User: The target is the divalent-cation tolerance protein CutA from Thermus thermophilus: MEEVVLITVPSEEVARTIAKALVEERLAACVNIVPGLTSIYRWQGEVVEDQELLLLVKTTTHAFPKLKERVKALHPYTVPEIVALPIAEGNREYLDWLRENTG

The starting binder is a nanobody: QVQLVESGGGMVQPGGSLRLSCAASGFTGDDHYMSWVRRAPGKGPEWVSYIINKEGLILYADSVKGRFTISRDNAKNTLYLQMNSLKPEDTALYYCARRDDDTPDADYWGQGTQVTVSS

Computed backbone of the complex, before any changes:
């Protein structure tokens, strides 16, 4: 099953490092790096605000376990945001390409 | 017992330089990565730089790239951060952090060393 995985990263250098590793190792077919993410969250009892980037990772359910471990190995956060969403529908040719380039 | 001890902080004028050290002791395994994280008053943690040992990678936050240099001396089990062209916004408590290969879900942290940049 095809998935989009959402990953939040603290900098462009981290974003590019993770994105390249995932594609080169065929853990993802494609990664979009989206700048301009403002993150508002609670940390140690205080509400804080950070500027981050979002990775949109195109992959499969089968690849996700290894993808998760690889991201954790490269990500500077101890508990990084790694959340998978199933692709309910899509352009068939694109989804075929996605599967062919994952695994 | 495991320990990370930061040193080298202090007060410096804008444009100045400081070199921070982090001495690691008591660790029995190899590190996966070591890093510098800073926290300014009233703000959350900001990741500054890290070395991923097994990947041979060194990474920097955009805000410090070109001004800060991370390095390590494995014989002394010490991590360094050379900070040049310091700005008032670099004022923070700087922590050394370490994640080992055999405990990948937890980081060890030092007590921090204060860096204050003001005229």
């Amino acid at each position: 099953m095809e998935e989009v995985v959402l990953i939040t990263v603290p900098s462009e250098e981290v974003a590019r490092t993770i994105a390249k590793a995932l594609v080169e190792e065929r853990l993802a077919a494609c990664v979009n790096i989206v700048p301009g993410l403002t993150s508002i969250y609670r940390w140690q009892g205080e509400v804080v605000e950070d500027q981050e980037l979002l990775l949109l990772v195109k992959t499969t359910t089968h690849a996700f376990p290894k993808l998760k471990e690889r991201v954790k190995a490269l990500h500077p956060y101890t508990v990084p945001e790694i959340v998978a969403l199933p692709i309910a529908e899509g352009n068939r040719e694109y989804l075929d390409w996605l599967r062919e380039n994952t695994g | 017992q495991v320990q990370l001890v930061e040193s080298g902080g202090g007060m410096v004028q804008p444009g100045g330089s400081l070199r921070l050290s982090c001495a690691a002791s008591g660790f029995t395994g190899d590190d996966h990565y070591m890093s510098w994280v800073r926290r300014a008053p009233g703000k959350g943690p900001e990741w500054v730089s890290y070395i991923i040992n097994k990947e041979g990678l060194i990474l920097y936050a955009d805000s410090v790239k070109g001004r800060f240099t991370i390095s390590r001396d494995n014989a002394k089990n010490t991590l360094y951060l050379q900070m040049n062209s310091l700005k008032p916004e670099d004022t923070a408590l700087y922590y050394c952090a370490r994640r080992d290969d055999d405990t990948p879900d937890a980081d060890y942290w030092g007590q921090g060393t204060q860096v204050t940049v003001s005229s």

Where does it sit?

Model: It covers two helical stretches of CutA, Glu12 to Thr17 and Glu69 to Leu74, the loop from His75 to Thr78, and a patch around Trp43. Numbering is sequential along each chain, without an antibody scheme. All structures and outcomes here are computed from predictions of the interface, not measured.

User: What happens with p.Ile58Lys, p.Asp105Asn and p.Asp107His?

Model: This mutant is predicted to be deleterious, so the starting design stays. Binder Ile58 only grazes target Glu13, but in CDR3, Asp105 forms a salt bridge with target Lys72 and Asp107 hydrogen-bonds to target Thr78. Removing both acids may cost those interactions, though the mutant cannot be placed reliably enough to tell.

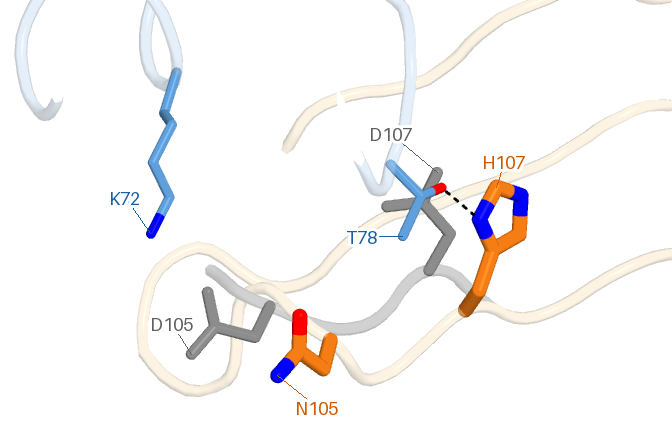
Substitutions p.Asp107His and p.Asp105Asn beside target Lys72 and Thr78, with old side chains gray, new ones orange and target residues blue. In every panel, a dashed line is a polar contact in that particular model; a bond that most other predictions lack is treated as absent in the text.

User: And p.Tyr33Gln, p.Arg99Lys and p.Asp107Phe?

Model: The mutant comes out ahead in the prediction and becomes the best design so far. Binder Gln33 hydrogen-bonds to the target backbone at His75, where tyrosine reached Pro76. Binder Lys99 keeps arginine's bond to the backbone of target Lys72 but not Tyr77. Binder Phe107 rests against target Thr78 without aspartate's hydrogen bond. No single substitution can take the credit.

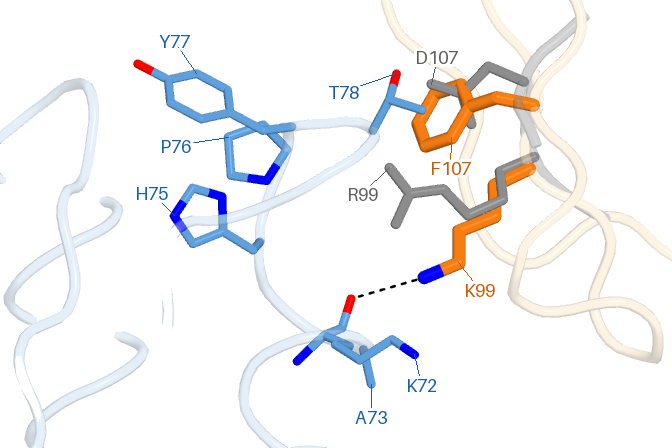
Substitutions p.Arg99Lys and p.Asp107Phe near target Lys72, Tyr77 and Thr78.

User: What about p.Tyr50Met, p.Glu55Tyr and p.Leu57Val?

Model: They are predicted to be strongly damaging and are dropped. Binder Met50 still touches target Pro76 but lacks the hydroxyl that bonded to the backbone of target Leu74. Binder Tyr55 trades a salt bridge with target Arg70 for contact with Ala73, while binder Val57 stays marginal. Losing two polar anchors in CDR2 plausibly explains the setback.

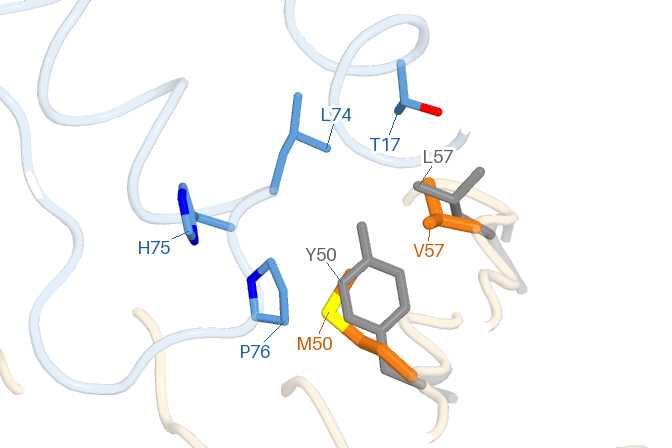
Substitutions p.Tyr50Met and p.Leu57Val with target Thr17, Leu74 and Pro76.

User: How do p.His32Phe, p.Leu59Lys and p.Phe107Ser fare?

Model: This mutant is predicted to bind more weakly and is set aside. Binder Phe32 loses histidine's hold on target Ala73. Binder Lys59 gains a hydrogen bond to target Thr17 but gives up leucine's contact with Val14, and binder Ser107 swaps packing for a hydrogen bond at target Thr78. The new bonds apparently do not repay the lost contacts.

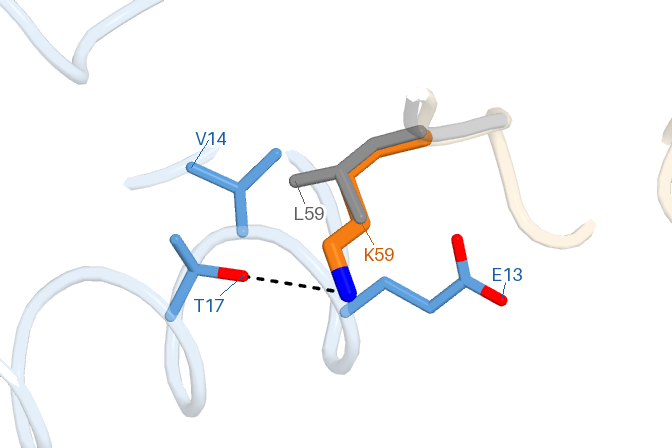
Substitution p.Leu59Lys beside target Glu13, Val14 and Thr17.

User: What of p.His32Tyr, p.Thr103Asn and p.Phe107Glu?

Model: The combination is predicted to be neutral and is not kept. Binder Tyr32 lets go of target Ala73, and binder position 103 makes no stable contact either way. Binder Glu107 both touches and hydrogen-bonds to target Thr78, suggesting that an aromatic ring is not essential there.

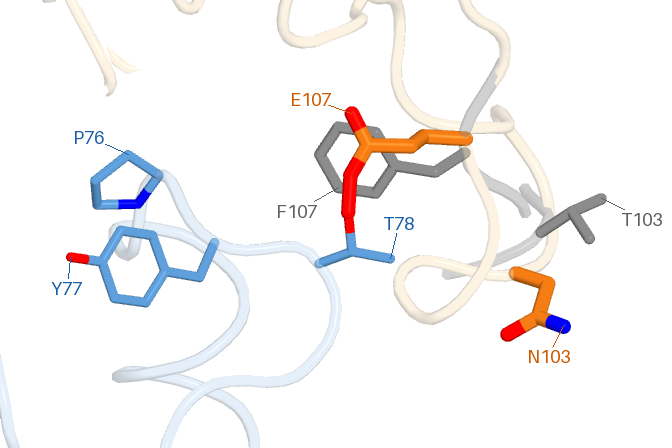
Substitutions p.Phe107Glu and p.Thr103Asn with target Pro76, Tyr77 and Thr78.

User: And p.Gln33Leu, p.Ile52Phe and p.Phe107Leu?

Model: The mutant falls far behind in the prediction and is discarded. Binder Leu33 loses the bond to the backbone of target His75 and joins binder Phe52 against target Leu74. Binder Leu107 still meets target Thr78. Elsewhere, binder Asp105 approaches the like-charged target Glu69, and packing at target Thr17 is lost. The bulkier Phe52 may shift the fit.

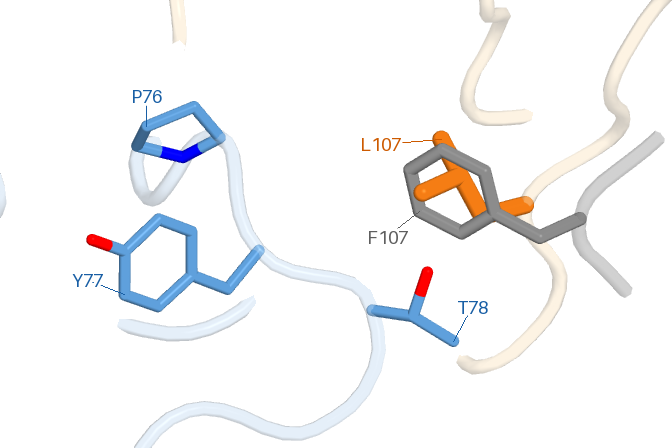
Substitution p.Phe107Leu near target Pro76, Tyr77 and Thr78.

User: What do p.Gln33Ile, p.Ile52Gly and p.Lys99Trp do?

Model: They are predicted to be highly deleterious, and none is retained. They remove the binder side chains that bond to the target backbone at His75 and Lys72, and glycine has no side chain to cover target Leu74. These are likely costs, but the modelled placement is too uncertain to show new contacts.

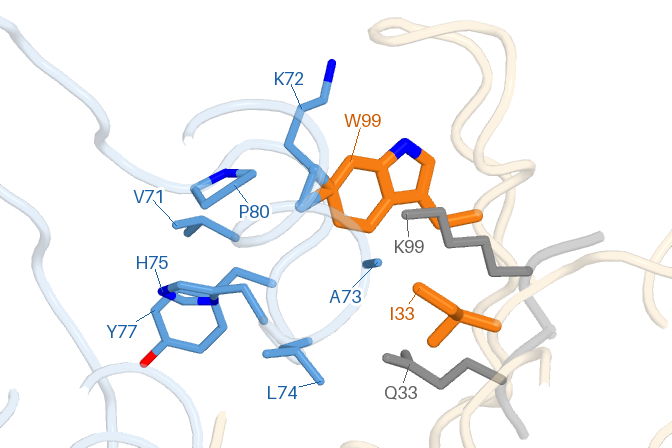
Substitutions p.Lys99Trp and p.Gln33Ile with target Lys72, Leu74 and His75.

User: How about p.His32Tyr, p.Asp101Leu and p.Phe107Glu?

Model: These are predicted to be tolerated, leaving the best design so far unchanged. Binder Tyr32 again loses target Ala73, which binder Leu101 only brushes, where aspartate had no stable contact. Binder Glu107 again adds a hydrogen bond to its packing against target Thr78.

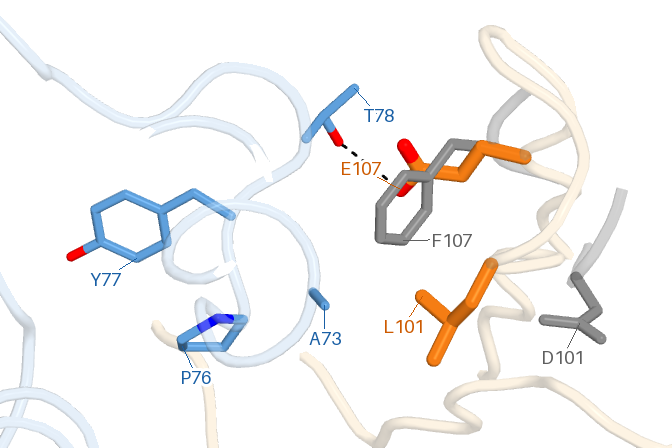
Substitutions p.Phe107Glu and p.Asp101Leu beside target Ala73 and Thr78.

User: And p.Gln33Met, p.Ile52Met and p.Phe107Ile?

Model: This mutant comes out level in the prediction and is not adopted. Binder Met33 exchanges its bond to the target backbone for packing against Leu74 and Pro76, while binder Met52 and Ile107 preserve contact with target Leu74 and Thr78, respectively. Flexible methionines may fit well enough to offset the missing bond.

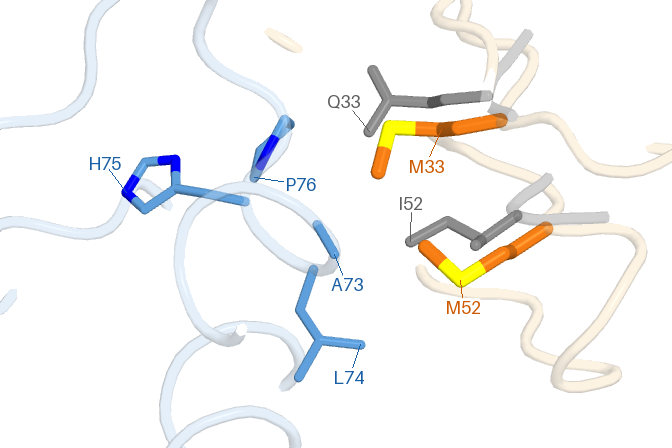
Substitutions p.Gln33Met and p.Ile52Met near target Leu74, His75 and Pro76.

User: What happens with p.Asp31Asn, p.Leu57Ile and p.Asp101Leu?

Model: Together they are predicted to be beneficial, and all three carry forward. Binder Asn31 stays off the target, and Ile57 merely grazes target Leu74. Binder Leu101 now lies against target Ala73, whose methyl group suits a nonpolar partner, and binder Gln33 gains a bond to that alanine's backbone. Leu101 also appears in a neutral mutant, so any benefit from it may depend on the accompanying substitutions.

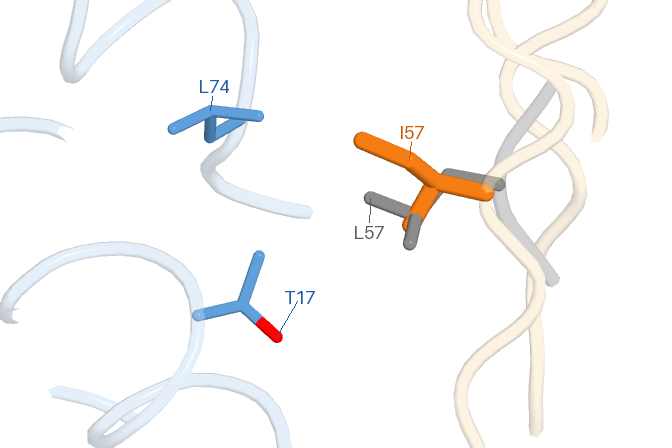
Substitution p.Leu57Ile with target Thr17 and Leu74.

User: What about p.His32Tyr, p.Asp100Ser and p.Pro104Leu?

Model: Predicted binding is about the same, so they are left out. Binder positions 32 and 100 have no lasting contact before or after. Unlike proline, binder Leu104 reaches target Glu69 and Ala73, but binder Lys99 loses bonds it makes in the best design so far to the backbone of target His75 and Tyr77. Gains and losses may cancel.

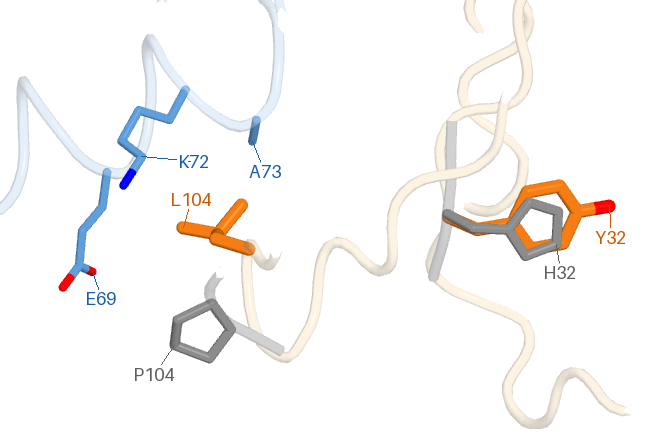
Substitutions p.Pro104Leu and p.His32Tyr beside target Glu69, Lys72 and Ala73.

User: And p.Asn53Glu, p.Pro104Leu and p.Ala106Leu?

Model: This mutant is predicted to bind more tightly and becomes the best design so far. Binder Leu104 spans target Glu69, Lys72 and Ala73, probably using the nonpolar stems of the charged side chains, and binder Ile57 settles against target Thr17. Binder positions 53 and 106 still make no stable contact, though an indirect contribution is possible.

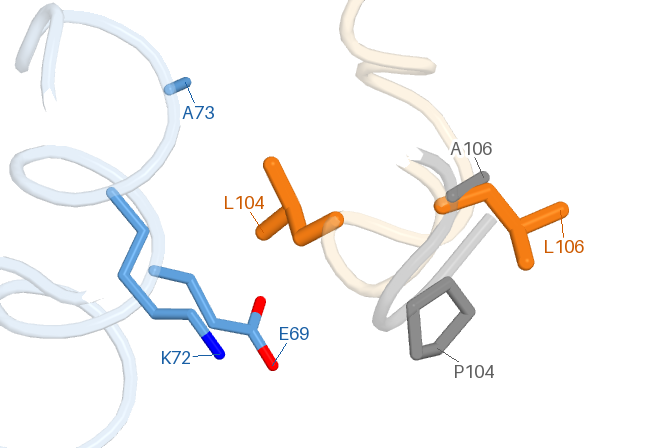
Substitutions p.Pro104Leu and p.Ala106Leu near target Glu69, Lys72 and Ala73.

User: How do p.Ile52Leu, p.Ile57Thr and p.Leu59His fare?

Model: The prediction puts them far behind, and they are dropped. Binder Leu52 only skims target Leu74, and binder Thr57 leaves target Thr17. Binder His59 keeps leucine's contacts and adds a hydrogen bond to that threonine, but binder Glu55 loses its salt bridge with target Arg70. Looser CDR2 packing seems to outweigh the gains.

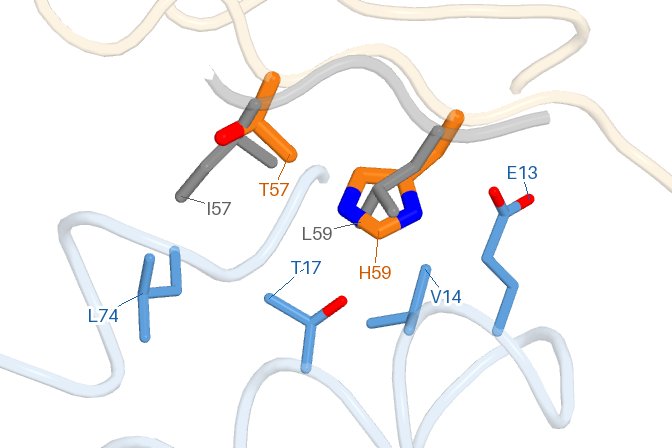
Substitutions p.Leu59His and p.Ile57Thr with target Glu13, Val14, Thr17 and Leu74.

User: What of p.Gln33Thr, p.Leu101Trp and p.Phe107His?

Model: They are predicted to be severely damaging and are not kept. Binder Thr33 may be too short for glutamine's bonds to the target backbone, and Trp101 too large for leucine's place at target Ala73. Without a dependable placement this is conjecture, and whether binder His107 still meets target Thr78 is unknown.

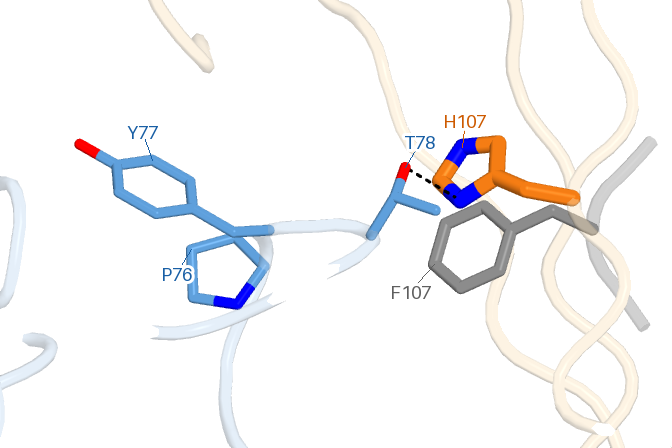
Substitution p.Phe107His beside target Pro76, Tyr77 and Thr78.

User: And p.Gln33Arg, p.Lys99Arg and p.Phe107Glu?

Model: Weaker binding is predicted, so the best design so far stands. Binder Arg33 preserves glutamine's bonds, but Arg99 loses those to the backbone of target Lys72 and His75 and sits near that lysine's positive charge. Binder Glu107 bonds to target Thr78 without packing. Repulsion may contribute, although Arg99 does bond to the target backbone in the starting design.

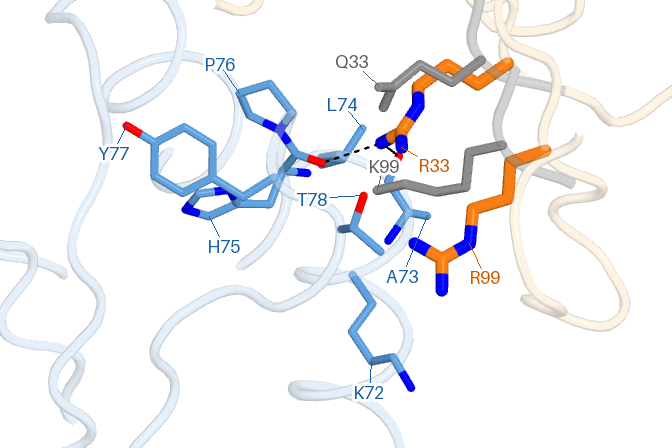
Substitutions p.Gln33Arg and p.Lys99Arg near target Lys72, Ala73 and His75.

User: Which design is best overall?

Model: This one comes out far ahead of the start, with a confidently predicted interface: QVQLVESGGGMVQPGGSLRLSCAASGFTGDNHQMSWVRRAPGKGPEWVSYIIEKEGIILYADSVKGRFTISRDNAKNTLYLQMNSLKPEDTALYYCARKDLDTLDLFYWGQGTQVTVSS

It carries p.Asp31Asn, p.Tyr33Gln, p.Asn53Glu, p.Leu57Ile, p.Arg99Lys, p.Asp101Leu, p.Pro104Leu, p.Ala106Leu and p.Asp107Phe.

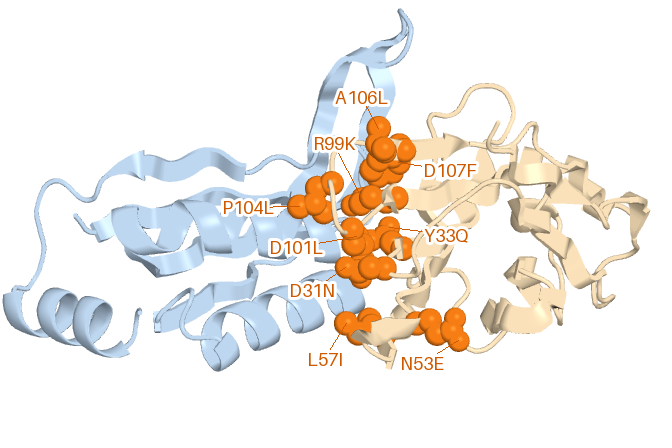
The whole final complex, with the target pale blue, the binder pale orange and side chains that differ from the start as orange spheres.

User: What does this target want from a binder?

Model: The predictions favor hydrogen-bond donors facing the target backbone from Lys72 to His75, supplied by binder Gln33, Tyr50 and Lys99, with nonpolar packing around them. Binder Ile52, Leu101 and Leu104 cover that helix end, Ile57 and Leu59 cover the helix bearing target Thr17, and binder Phe107 meets target Thr78. In the binder framework, Trp47 lies against target Pro10, Val14 and Pro76, and Pro45 against target Trp43. Binder Glu55 and Lys65 supply opposite charges to target Arg70 and Glu13.

Binder positions 32 and 107 accept some variety, as does 33 in the methionine mutant. The predictions disfavor combinations that strip the polar groups from binder Tyr50 and Glu55, put glycine, leucine or phenylalanine at 52, make 59 polar, or place tryptophan at 99 or 101. Because the substitutions come in groups, each single-position preference remains an inference.